# Side-chain changes in a minibinder for a Mycobacteriaceae thioredoxin family protein

The target is a thioredoxin family protein from Mycobacteriaceae.

Target sequence: MTYTDARPAPQVELLVIAGCPHRTLTEALVRVMLDQLGLGHIAVRTSVIDTPAEALRLGFSGSPTILIDGIDPWLPRRPQPAIACRLYPTTDGLPDRQELAAALHAAAVTTPRRQSPQTA

Starting binder sequence: SLSKAEIRRLIRKSRKAIKKLEKKIKKGEQGKGAKLIVKVVKKRLRELKKAVKKNDKKRAAMFYKLLKASYLIVDDLAN

All structures and binding outcomes here are computed, not measured.

## L66Y

L66, on the binder's third helix, rests against the target's loop residue P21. What does a larger, aromatic tyrosine do here?

Prediction: Modelled binding stays about level, so the starting design remains the incumbent, the best so far. Y66 keeps the P21 contact and also reaches target H22, but that extra contact brings no clear benefit.

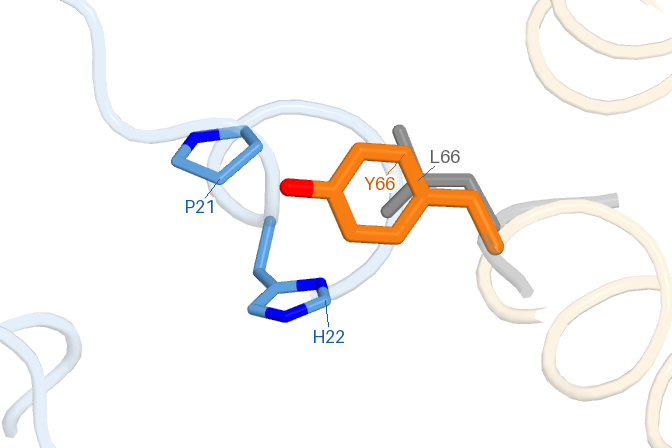
L66Y beside target P21 and H22, with the old side chain gray, the new one orange and target residues blue. In every panel, a dashed line is a polar contact in that particular model; only those that persist from model to model count as bonds in the text.

## I73W

Further along helix 3, binder I73 lies against target L25 and R97. How does tryptophan compare?

Prediction: The design underperforms in silico. It cannot be placed reliably on the target, so its contacts are unknown. The broad indole ring may be too large for the space isoleucine fills.

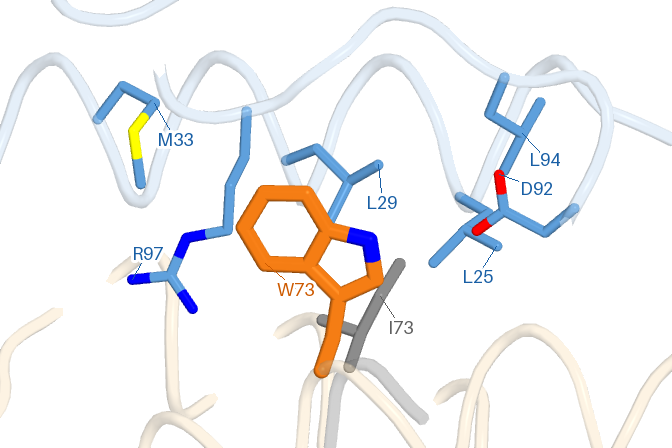
I73W with target L25, L29, L94 and R97.

## L72N

Binder L72, also on helix 3, only grazes target T91. What happens when it becomes a polar asparagine?

Prediction: The modelled interaction gets stronger, and this design becomes the incumbent. N72 brushes target T91, D92 and R97. These light contacts do not establish a cause, but an amide may suit such polar surroundings better than leucine does.

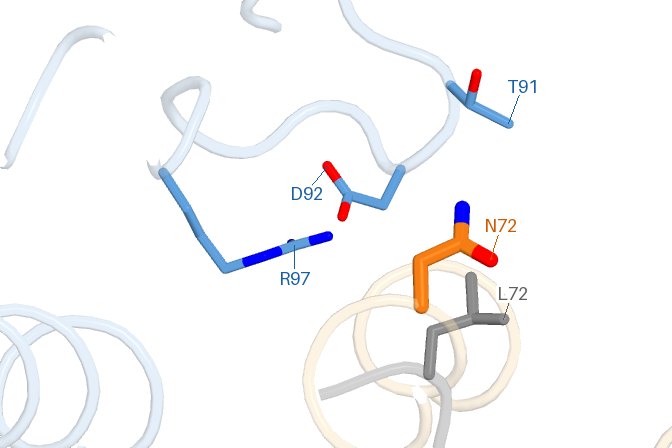
L72N near target T91, D92 and R97.

## G33F

In the incumbent, G33 on binder helix 2 makes glancing contact with target A28, R31 and V32. What follows from giving it a phenylalanine ring?

Prediction: This is a far poorer predicted binder, with no dependable bound arrangement. Glycine probably lets the binder's helix approach the target's more closely than a ring allows.

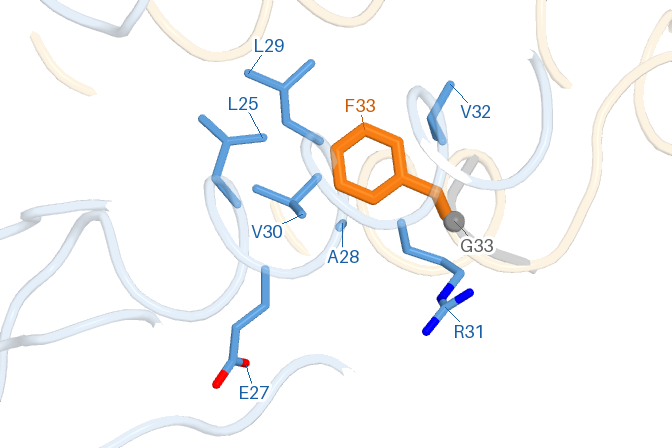
G33F laid onto the earlier design's pose, with target A28, R31 and V32.

## I37K

One turn along helix 2, binder I37 sits against target L25 and A28. How does lysine fare in its place?

Prediction: The change is predicted to weaken binding sharply, and the complex is too uncertain to read contacts from. A likely reason is the cost of taking a charged group out of water and setting it against nonpolar side chains.

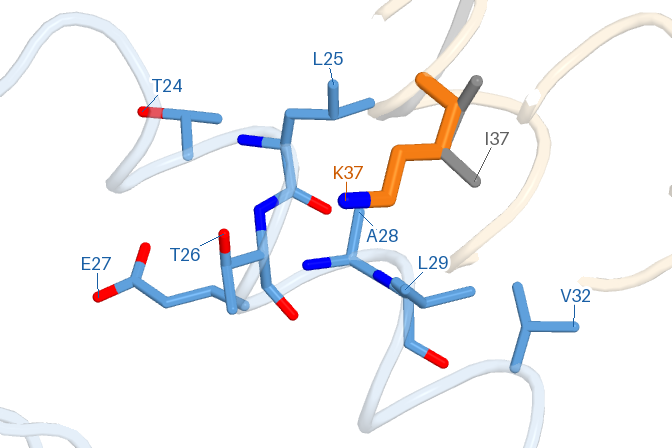
I37K overlaid on the earlier pose, among target L25, A28, L29 and V32.

## K65R

Binder K65, on helix 3, has no consistent contact with the target. Does arginine make a difference?

Prediction: Computed binding is essentially unchanged, and the incumbent keeps K65. R65 finds no lasting partner either, so the target probably sees little difference between the two positive side chains.

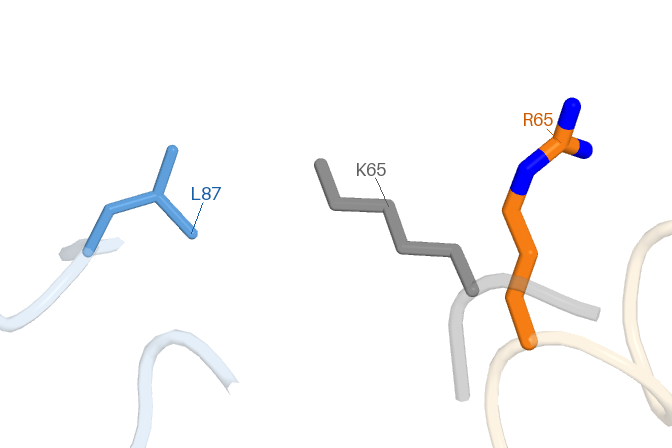
K65R shown with target L87.

## G33K

Binder G33 skims target A28, R31 and V32. What about lysine, which is slimmer and more flexible than phenylalanine?

Prediction: The modelled interaction gets much weaker, and no convincing placement emerges. Since an aromatic and a charged side chain fare alike, lack of room is the simplest explanation.

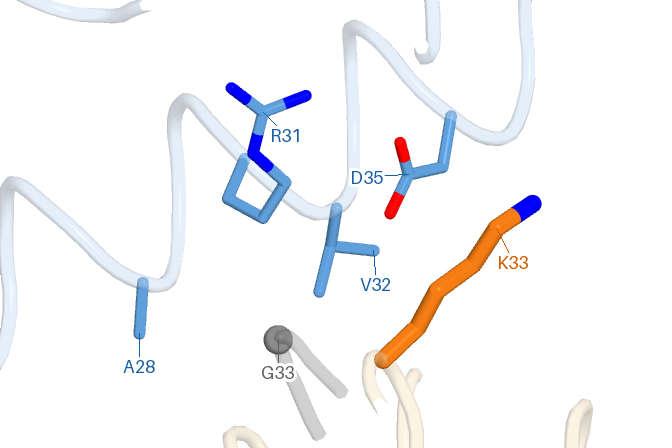
G33K with target A28, R31, V32 and D35.

## I73K

In the incumbent, binder I73 nestles against target L25, L29 and R97. What does lysine do among these neighbors?

Prediction: The design underperforms badly in silico, leaving its position on the target unresolved. Lysine would put a positive charge near two leucines and an arginine. Together with I73W, this suggests a site that prefers a medium-sized nonpolar group.

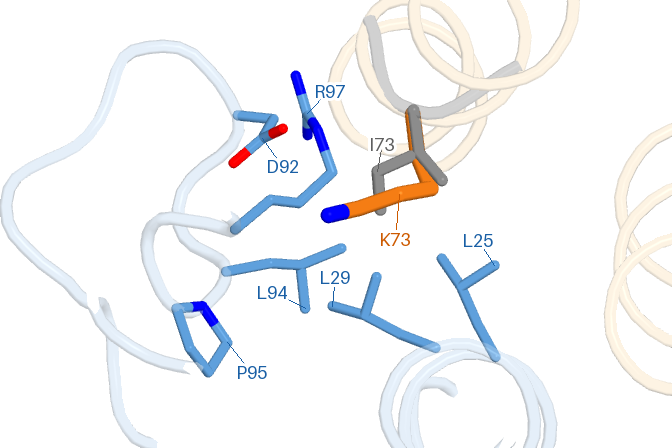
I73K superimposed on the earlier pose, with target L25, L29, D92 and R97.

## D76N

D76, near the end of binder helix 3, forms a salt bridge with target R97. How does asparagine, similar in shape but neutral, compare?

Prediction: Binding is predicted to weaken. No trustworthy contacts are available for N76, but because the change largely preserves size, the negative charge is probably what matters.

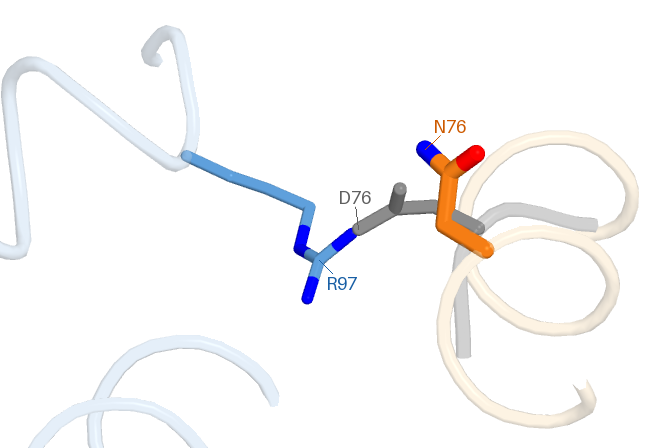
D76N opposite target R97.

## A69K

Binder A69, on helix 3, lies against the target's loop residue D92. What happens with a positive lysine beside that aspartate?

Prediction: The result is a poorer predicted binder, without a well-defined docking position. Opposite charges need suitable geometry to pair, and lysine may simply be too long for a gap that alanine already spans.

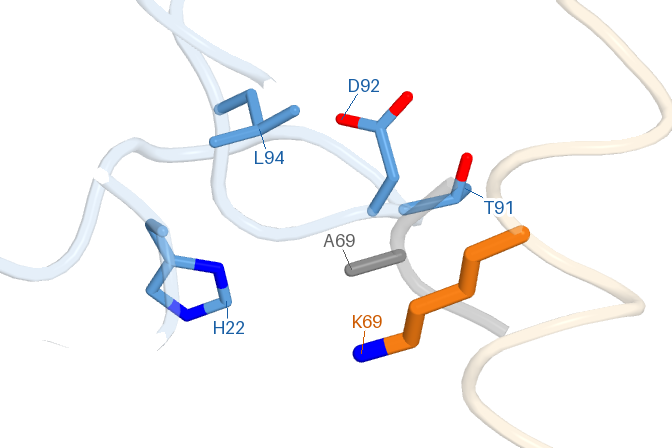
A69K with target H22, T91, D92 and L94.

## L66I

Binder L66 leans on target P21. Does it matter if leucine becomes its isomer, isoleucine?

Prediction: The modelled interaction weakens, and the binding geometry becomes uncertain. Leucine and the tolerated tyrosine both branch farther from the backbone than isoleucine does. Branching at the first side-chain carbon, called beta branching, may fit this helical position less well.

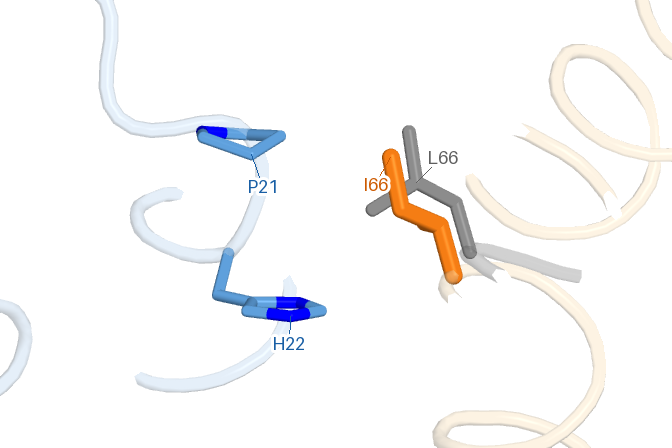
L66I next to target P21 and H22.

## A69Y

Binder A69 meets target D92 with just a methyl group. How does an uncharged tyrosine ring fare there?

Prediction: This design underperforms the incumbent in silico and yields no reliable picture of the complex. Tyrosine and lysine differ in chemistry but are both large, which points to limited space at position 69.

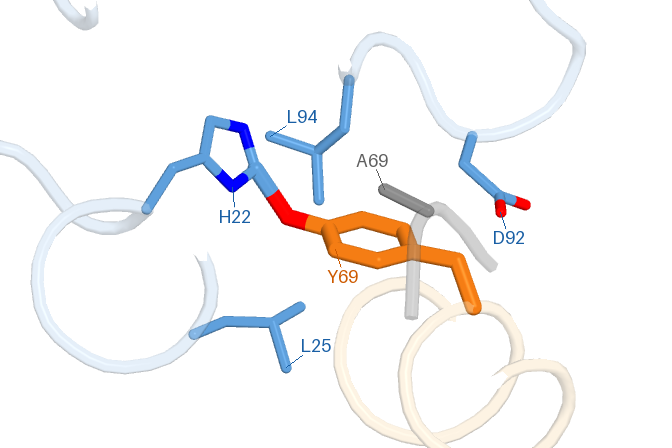
A69Y among target H22, L25, D92 and L94.

## I37L

Binder I37 presses against target L25 and A28. What does leucine, equally large and nonpolar but differently branched, do here?

Prediction: The change is predicted to strengthen binding greatly, and it joins L72N in the incumbent. L37 rests on target A28, while the backbones of binder K32 and G33 gain hydrogen bonds to target D35. The G33 bond also appears in the starting design.

Leucine may let helix 2 seat more comfortably while keeping the nonpolar character that lysine lacks.

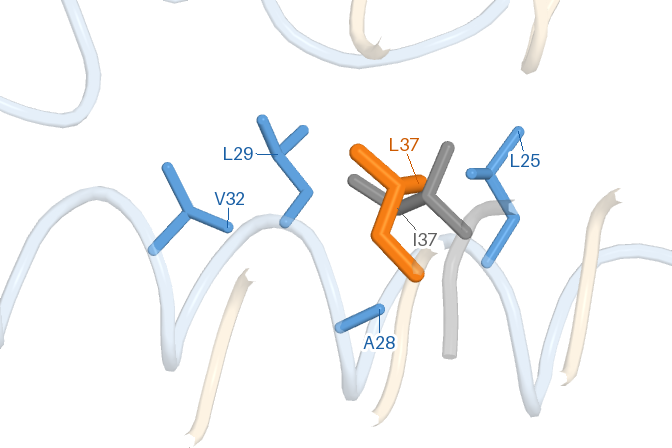
I37L with target L25, A28, L29 and V32.

## G31R

Binder G31, in the loop before helix 2, only just reaches target D35. What comes of placing arginine near this acidic residue?

Prediction: Expected binding hardly moves, and the change is not kept. R31 lies against D35, but no salt bridge is evident. Any gain from the contact may be offset by the loss of glycine's flexibility in the loop.

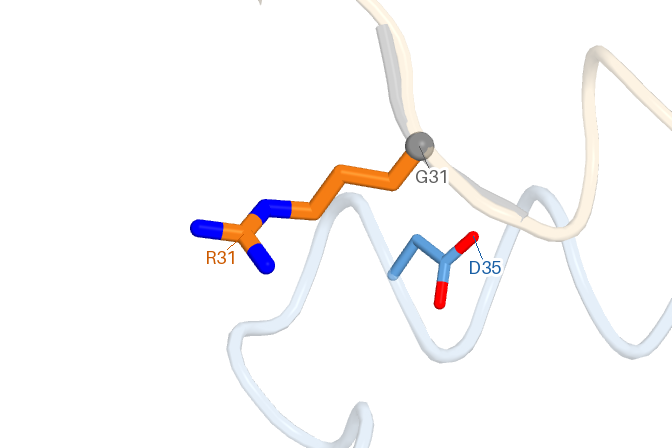
G31R alongside target D35.

## S70L

Binder S70, a small polar residue on helix 3, touches target L25. How does leucine against leucine compare?

Prediction: The design is a much poorer predicted binder. L70 still contacts target L25, but binder R44 no longer does. The larger side chain may crowd an area that both binder helices share.

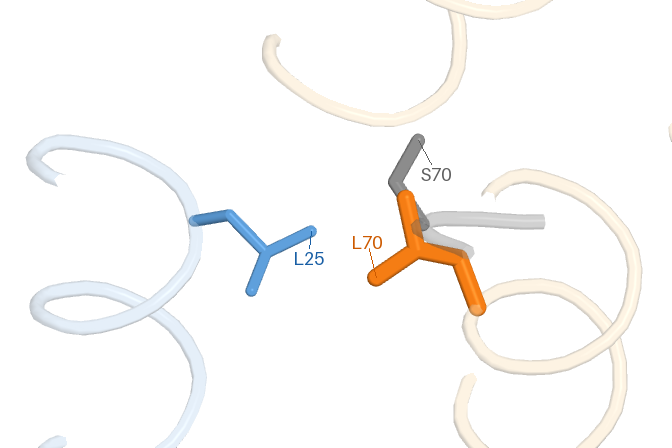
S70L facing target L25.

## L36V

On helix 2, binder L36 lies across target A28 and R31. What is the effect of shortening it to valine?

Prediction: Modelled binding weakens substantially. V36 keeps the contact with A28 but loses R31. Shorter reach is a plausible cause, and valine's lower preference for helices may add to it.

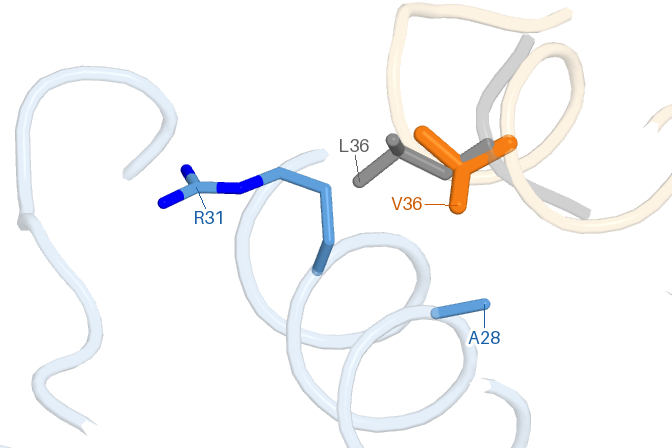
L36V with target A28 and R31.

## G33K with L37 in place

Binder G33 now makes a backbone hydrogen bond to target D35. How does lysine behave in this setting?

Prediction: The design again underperforms by a wide margin in silico, with no credible bound structure. Even with an acidic residue nearby, the close approach of the two chains seems to leave no room for a long side chain.

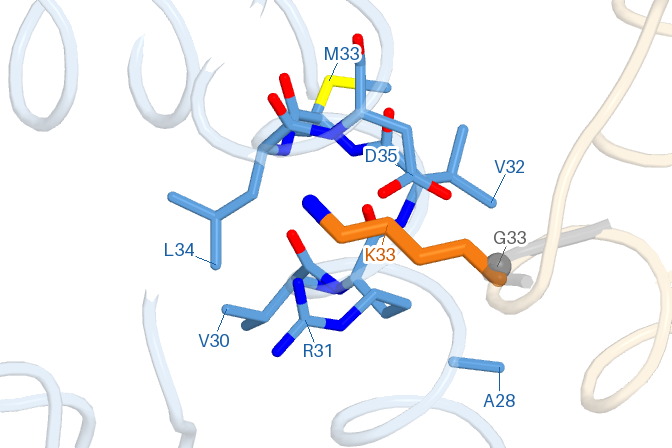
G33K laid over the earlier pose, with target A28, R31, V32 and D35.

## R44H

R44, on binder helix 2, hydrogen-bonds to the backbone of target P21 and rests against target L25. What happens with a shorter, mostly neutral histidine?

Prediction: This is a better predicted binder, and it becomes the incumbent. H44 keeps the L25 contact and gives up the hydrogen bond, while binder L66 gains contact with target H22. The compact ring may let this end of the interface settle more closely. The H22 contact alone is an unlikely explanation, since L66Y makes one without clear benefit.

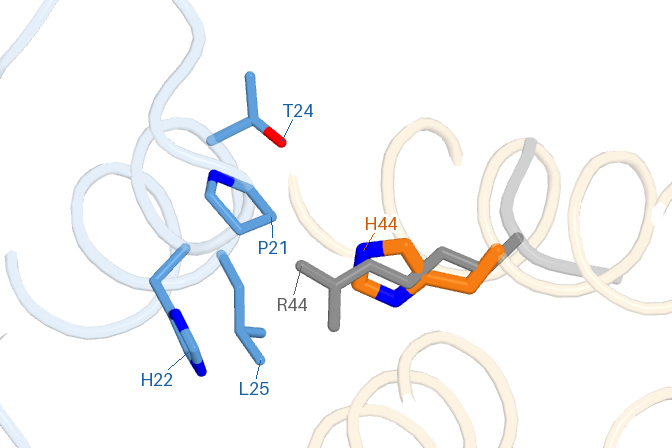
R44H with target P21, H22, T24 and L25.

## R44H, I37L and L72N together

The best design overall carries these three changes. It is a far better predicted binder than the starting design, and its interface is modelled with confidence.

Final binder sequence: SLSKAEIRRLIRKSRKAIKKLEKKIKKGEQGKGAKLLVKVVKKHLRELKKAVKKNDKKRAAMFYKLLKASYNIVDDLAN

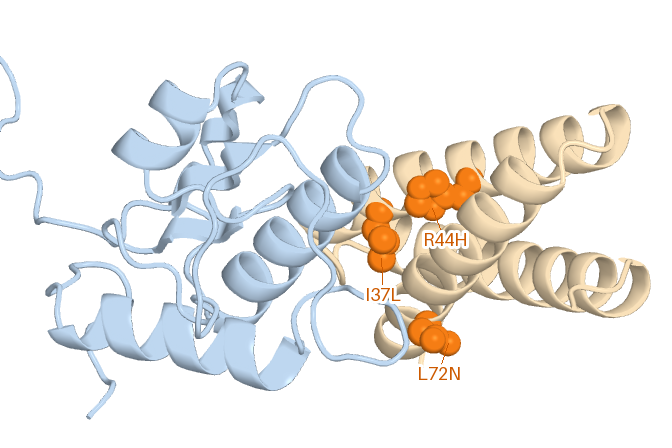
The whole final complex, with the target pale blue, the binder pale orange and the changed side chains L37, H44 and N72 as orange spheres.

## What this target wants from a binder

The predictions favor a closely fitted, mostly nonpolar face against the target helix running from H22 to D35. From binder helix 2, L36 and L37 cover target A28, V40 meets T24 and L25, and H44 also meets L25. From binder helix 3, M62 and L66 rest on target P21, S70 on L25, I73 on L29 and R97, and L77 on V32. Binder V40, M62 and L77 are never varied, so their preferences are unknown.

Shape matters within this face. The models favor leucine over valine at binder position 36, leucine over isoleucine at 37, histidine over arginine at 44, leucine or tyrosine at 66, and isoleucine over tryptophan at 73. They also favor keeping binder G33, A69 and S70 small.

Around that core, the preferred design hydrogen-bonds to target D35 through the backbones of binder K32 and G33, pairs binder D76 with target R97, and carries a polar asparagine at 72. Arginine at binder position 31 or 65 makes little predicted difference.

The changes to avoid, according to these predictions, are added bulk at binder positions 33, 69, 70 and 73, lysine at the nonpolar positions 37 and 73, beta branching at 36, 37 and 66, and loss of the negative charge at 76.